Mutating a minibinder against a molybdenum cofactor guanylyltransferase

The target is a probable molybdenum cofactor guanylyltransferase from a Marinimicrobia bacterium.

Target sequence: MINASAYILIGGQSQRFGSQKWKVQIDGKPVLDHLWEKCSDFGSRWVVGKDQPIELDKPFIADKLILRAPFNGLYTALHHTQSEWNLILSCDLPLLTTTVIEQLWRNKHNNSYGVIPKTRKGLEPLAGFYNRRLISLLNSALENEDYNLQTLIENENFTIVTMDSDKDAFFNMNTPDDYETVVSLKTRSS

The starting binder, 65 residues in three helices: MTFEEALAQFKEVVKILLPGIATEADLERYRELRKQLFELGKKEYGMTTEEAYQAMWNVLFEVAQ

Structure prediction before any mutation:
């Protein structure tokens, strides 16, 4: 049991792939279901998005802001949670593993605002743990209209975990080309 | 082959990819049809890259129901 809450972001109402990415099937199962099951050891699990999809069979929270940015999902989750520590996870990362999640959890420190993975591509803010204490900084950021999570993480007390050996787990699925890559990676896995 | 015919073939390949039973040949066919859809969409309808991607996404979402 991980003493934390998990918030899985499915995106907005747009026709962009990001807003419907959660439905795409890998091995006959939607991306959201893959990620949901990987969070089964958490105290609570929630789906976050613009509007609740009719076919969604999971607990849902609507985005609190009209902003179309990763900031909105994090802001919404931390204002909803009753947990000190919270995983924020995007459906952009369909291959994320429980091994990665457990490694981030082991690296938490009560003195930090969060635990964020870094790969050769950079920080992955939407695959990280956040302490609820970050709320005051998010409220200030909202007032200043400064929604850049990368800058926030770089300038504040966050734990950064280098995970170059787990690069496939952080593969971003954004285009139909990326879907082919995801299927290819799964096909070659024993 | 028309855009519509290529899209129909793309849908059939997607039906194989989504459940995870695709072979390397199926993945190659997926890549070929994706390239053809870009070319045919541009030629027949003046589609942008984004519009062609949207057509392909609609197929993936449809099959995933």
């Amino acid at each position: 049991m991980i003493n934390a809450s998990a918030y899985i972001l499915i995106g907005g109402q747009s026709q962009r792939f990001g807003s419907q990415k959660w439905k795409v099937q890998i091995d006959g199962k939607p991306v959201l279901d893959h990620l949901w099951e990987k969070c089964s050891d958490f105290g609570s699990r929630w789906v976050v998005g613009k509007d609740q999809p009719i076919e969604l069979d999971k607990p849902f929270i609507a985005d609190k802001l009209i902003l179309r940015a990763p900031f909105n999902g994090l802001y919404t989750a931390l204002h909803h949670t009753q947990s000190e520590w919270n995983l924020i996870l995007s459906c952009d990362l369909p291959l994320l593993t429980t091994t990665v999640i457990e490694q981030l959890w082991r690296n938490k420190h009560n003195n930090s605002y969060g635990v964020i993975p870094k790969t050769r591509k950079g920080l992955e803010p939407l695959a990280g743990f956040y302490n609820r204490r970050l709320i005051s900084l998010l409220n200030s950021a909202l007032e200043n209209e400064d929604y850049n999570l990368q800058t926030l993480i770089e300038n504040e007390n966050f734990t950064i975990v280098t995970m170059d050996s787990d690069k496939d787990a952080f593969f971003n699925m954004n285009t139909p080309d990326d879907y082919e890559t995801v299927v290819s990676l799964k096909t070659r896995s024993s | 082959m028309t855009f519509e015919e290529a899209l129909a073939q793309f849908k059939e390949v997607v039906k194989i990819l989504l459940p995870g039973i695709a072979t390397e040949a199926d993945l190659e066919r997926y890549r070929e049809l994706r390239k053809q859809l870009f070319e045919l969409g541009k030629k027949e309808y003046g589609m942008t890259t984004e519009e062609a991607y949207q057509a392909m996404w609609n197929v993936l979402f449809e099959v995933a129901q």

The site joins two stretches of the target: a mostly loop segment around F17 to G28, and a loop and helix around N174 to S184. All structures and binding effects here are computed predictions, not experimental measurements. Each design mutates the incumbent, the best binder so far, and is compared with it.

Q: Is L27M an upgrade?

A: No, it is predicted to be more of a sidegrade, so leucine stays. In binder helix 2, L27 rests against target V183 and S184. Methionine is similarly hydrophobic, which may explain the tie, but it cannot be placed reliably.

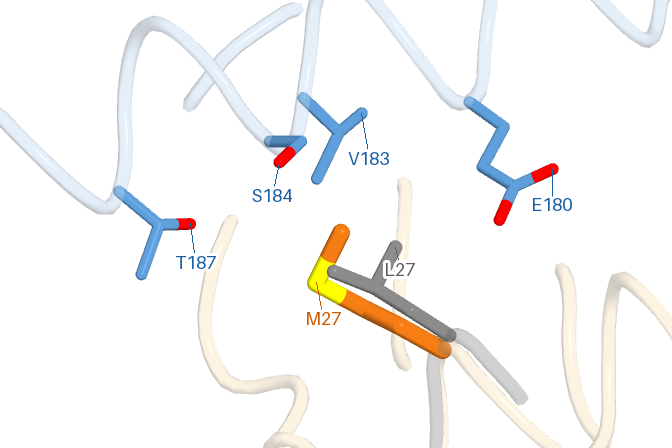
L27M near target V183 and S184, with the old side chain gray, the new one orange and target residues blue. These views use one predicted model apiece and draw its polar contacts as dashes; the text goes by what most predictions agree on, which may be fewer bonds.

Q: Is it true that M56Y/W57I would leave binding unaffected?

A: No, predicted binding drops. In binder helix 3, M56 touches target P176, while W57 spans F17, N174, T175 and P176. The variant's pose is uncertain. Isoleucine probably cannot cover as much surface as tryptophan, though the bulkier tyrosine could also be responsible.

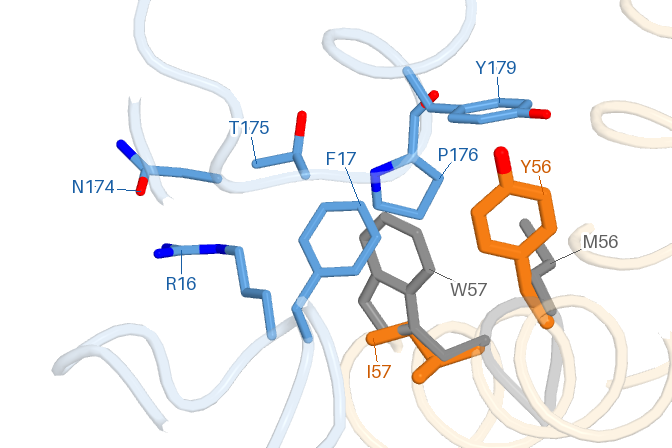
M56Y/W57I beside target F17, N174, T175 and P176.

Q: Which bin fits G20N: stronger binder, weaker binder, or no change?

A: Weaker binder, by prediction. G20, in the loop after binder helix 1, only grazes target D27 and G28, and the variant has no dependable pose. Contacts explain little here; the loop may need glycine's backbone freedom.

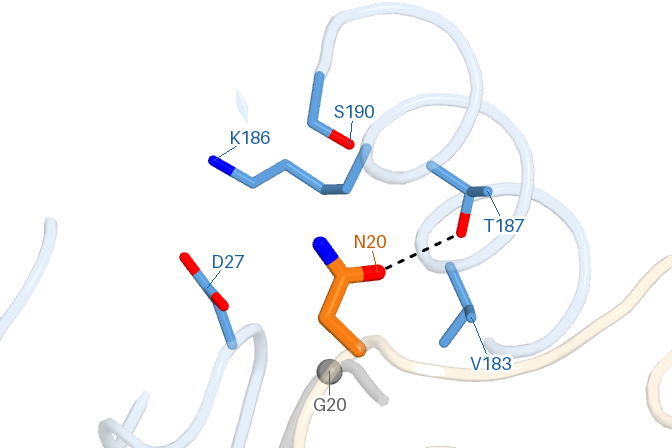
G20N with target D27, V183 and K186.

Q: Which word describes binding with T48S: stronger or weaker?

A: Neither; it is computed to be about equal, and threonine stays. Neither residue makes a lasting target contact from this binder loop.

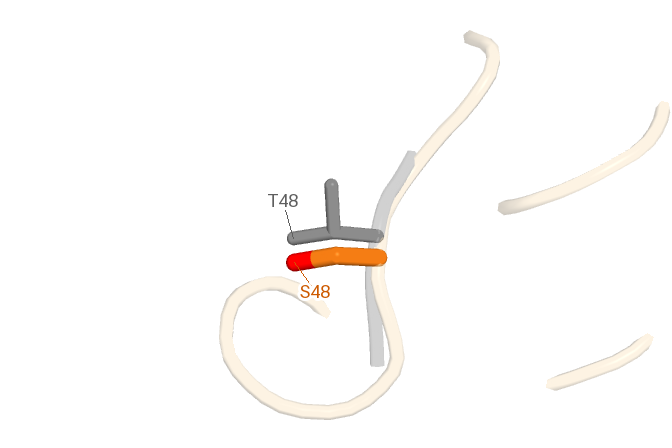
T48S, with no target residue close enough to draw.

Q: Would you keep G20K/L60E or drop it?

A: Drop it; modelled binding suffers. Binder L60, in helix 3, lies against target Y179, so glutamate would put a charge into a hydrophobic contact. Lysine also replaces the loop glycine. The pose is unresolved, and either mutation could cause the loss.

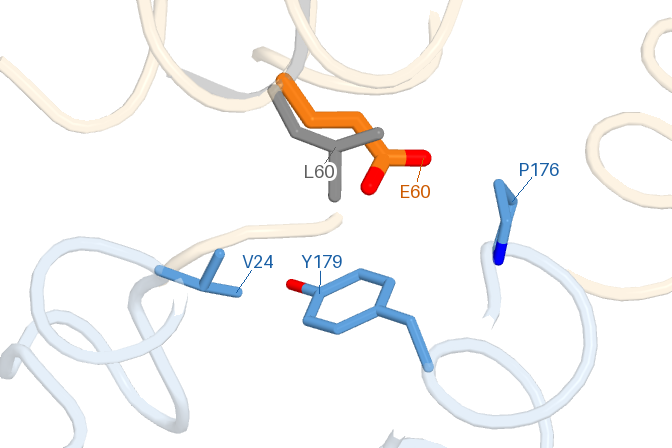
L60E, overlaid on the incumbent's pose, near target V24, P176 and Y179.

Q: Is R34V an upgrade?

A: Yes, a large predicted upgrade, and it becomes the incumbent. In binder helix 2, R34 touches target P176 and forms a salt bridge with D177, whereas valine only brushes D177. Lost contacts do not explain a gain. Perhaps the compact side chain lets neighbouring residues settle better against the target helix.

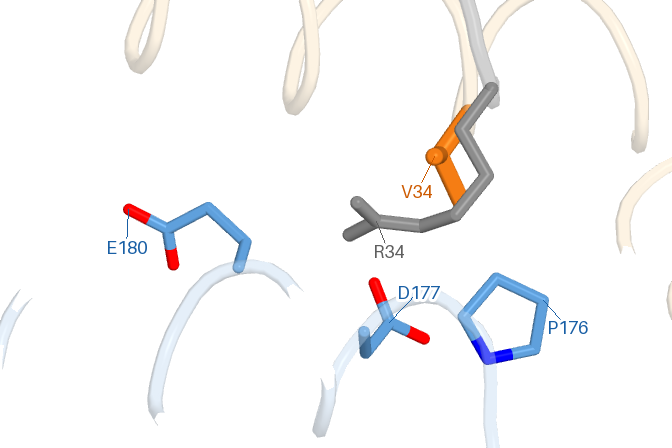
R34V beside target P176, D177 and E180.

Q: Would P19A leave binding unaffected?

A: No, binding is expected to fall sharply. Binder P19 makes only glancing contact with target D27 and G28, and the variant cannot be placed confidently. Proline may shape the loop so that neighbouring binder L18 can make its backbone hydrogen bonds.

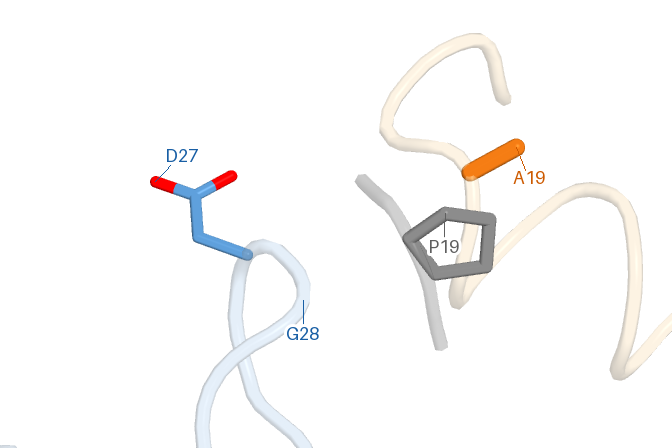
P19A near target D27 and G28.

Q: Where does F61Q belong: stronger binder, weaker binder, or no change?

A: A much weaker binder, as modelled. In binder helix 3, F61 nestles against target F17, Q20 and V24. Glutamine's position is uncertain, but a flexible polar amide is probably a poor substitute for an aromatic ring on this patch.

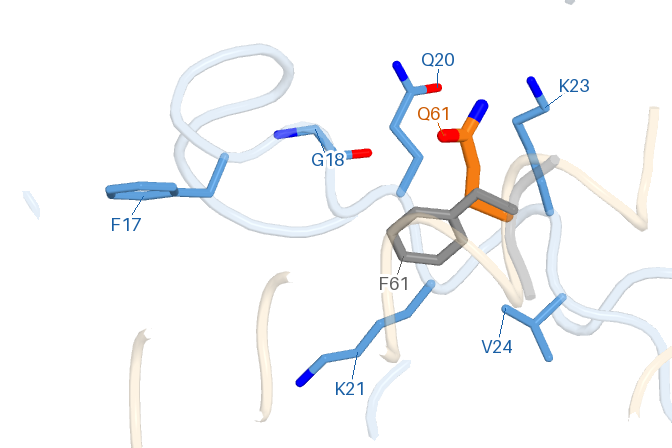
F61Q among target F17, Q20 and V24.

Q: Is binding stronger or weaker with Y30N/F61V?

A: Far weaker, by prediction. Y30, in binder helix 2, hydrogen-bonds to the backbone of target P176 and lies against P176, Y179 and E180. Both mutations shorten aromatic side chains at the interface, and no reliable pose emerges. This pair alone cannot show which matters more.

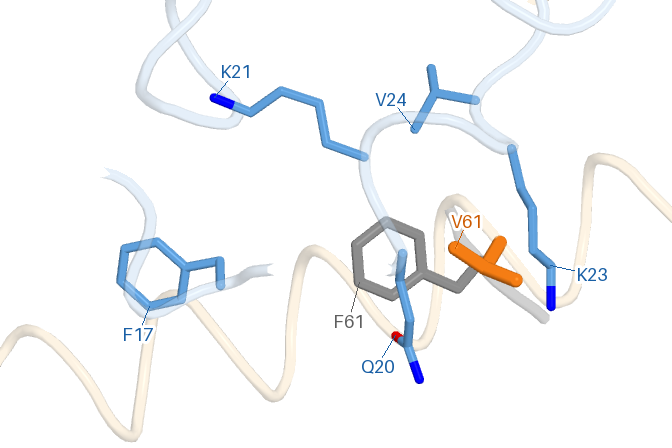
F61V near target F17, Q20 and V24.

Q: Would you keep A64D or drop it?

A: Drop it; predicted binding suffers badly. At the end of binder helix 3, the A64 backbone hydrogen-bonds to target Q25. The variant's pose is unclear, but aspartate's added size and charge may obstruct that close approach.

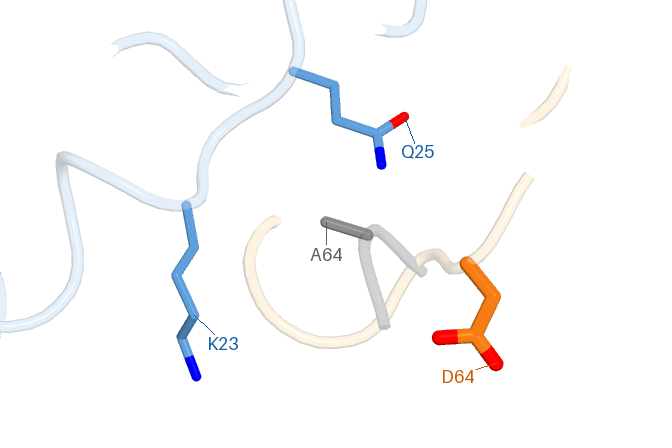
A64D, overlaid on the incumbent's pose, beside target K23 and Q25.

Q: Is Y30N alone an upgrade?

A: No, a large computed downgrade, even with binder F61 intact. There is again no trustworthy pose. Asparagine can form hydrogen bonds, but is probably too short to reach the target P176 backbone or replace the ring's packing against Y179 and E180.

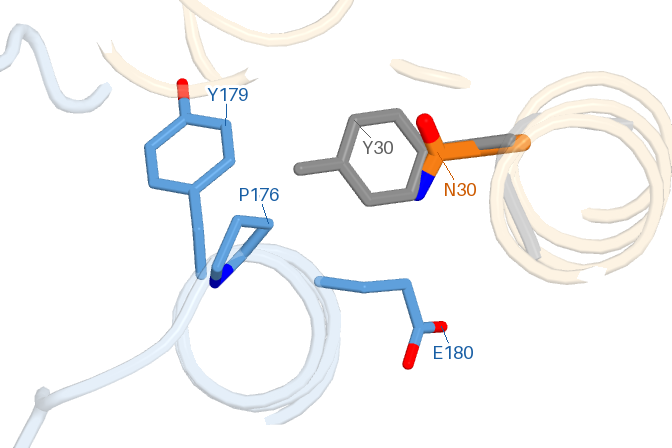
Y30N, overlaid on the incumbent's pose, with target P176, Y179 and E180.

Q: Is it true that E50D/Q65S would leave binding unaffected?

A: No, predicted binding rises greatly, and both mutations join R34V in the incumbent. Neither old residue engages the target steadily. Now D50, in binder helix 3, forms a salt bridge with target R16, and the terminal S65 hydrogen-bonds to target K23. Binder F61 also gains contact with target K21, while binder A64 loses its hydrogen bond to target Q25. Shorter side chains may hold their polar groups more steadily against these basic residues, but neither mutation can be credited alone.

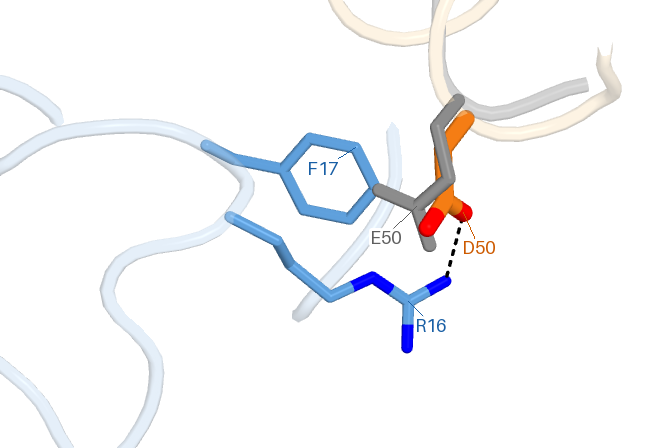
E50D beside target R16 and F17.

Q: How would you sort P19S: stronger binder, weaker binder, or no change?

A: A far weaker binder, the prediction says, with no settled pose. Serine, like alanine, lacks proline's ring. Since binder P19 hardly meets target D27 and G28, both results suggest that its value lies in constraining the loop.

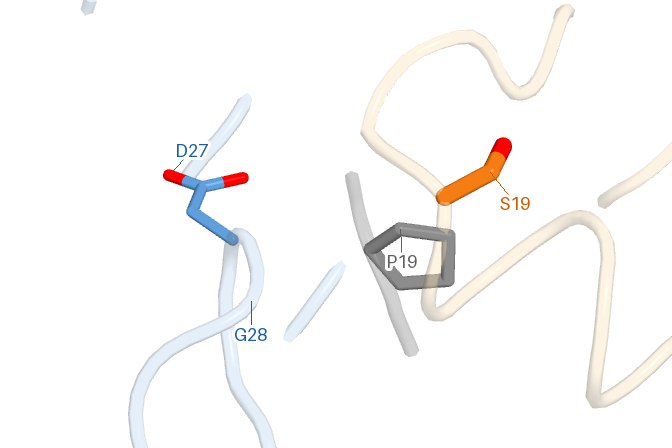
P19S, overlaid on the incumbent's pose, near target D27 and G28.

Q: Which word fits binding with L60Y: stronger or weaker?

A: Weaker, by a wide predicted margin. Tyrosine keeps leucine's contacts with target V24 and Y179 and adds a hydrogen bond to the Q25 backbone, while binder F61 picks up target K23. However, binder L18 loses target Y179, and binder W57 loses target K21 and M173. The larger ring seems to disturb the surrounding packing at a cost the new bond cannot repay.

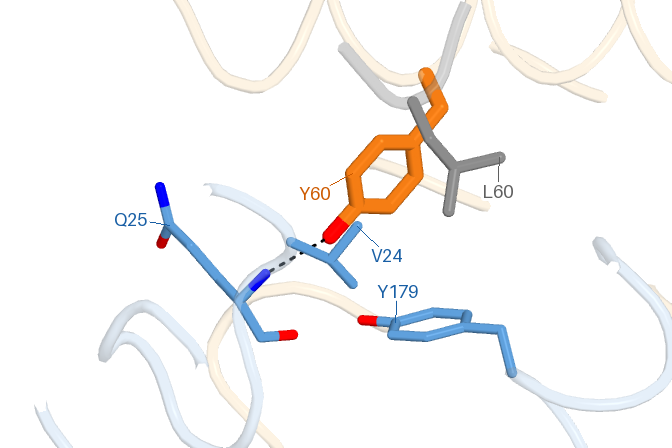
L60Y among target V24, Q25 and Y179.

Q: Would you keep L18M or drop it?

A: Keep it; modelled binding improves, making this the incumbent. In binder helix 1, L18 touches target Q25 and Y179 and shares a backbone hydrogen bond with G28. Methionine trades Y179 for V24, retains Q25, and bonds through its backbone to both D27 and G28. Binder L17 also gains target V183. The flexible, unbranched side chain may help the helix end fit the target loop.

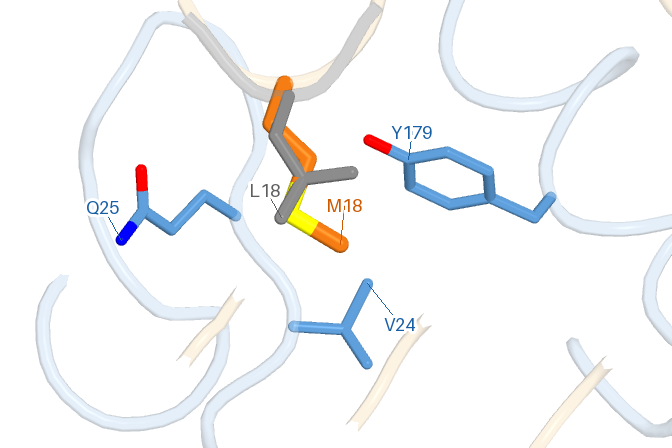
L18M beside target V24, Q25 and Y179.

The best design overall is L18M/R34V/E50D/Q65S, predicted to bind far better than the start, with a confidently modelled interface.

Final sequence: MTFEEALAQFKEVVKILMPGIATEADLERYRELVKQLFELGKKEYGMTTDEAYQAMWNVLFEVAS

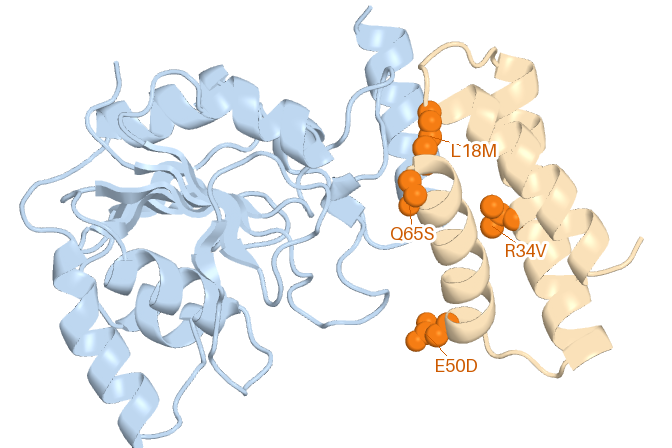
The final complex, with the target pale blue, the binder pale orange and side chains that differ from the start as orange spheres.

For this target, the predictions favor a binder with an aromatic and hydrophobic centre: Y30 against target P176, Y179 and E180, and F61 against target Q20, K21 and V24. Binder W57 covers target F17 and M173 to P176, although its mutation is tested only in a pair. Beside target V24, leucine is preferred to tyrosine at binder position 60, and methionine to leucine at 18.

Around that centre, they favor compact valine over arginine at binder position 34, and the short polar pair D50 and S65 facing target R16 and K23. Binder P19 and G20 are best kept, probably for loop shape, while positions 27 and 48 tolerate the conservative mutations tried. The predictions argue against shrinking the interface aromatics, crowding position 60, or replacing the small A64 with aspartate.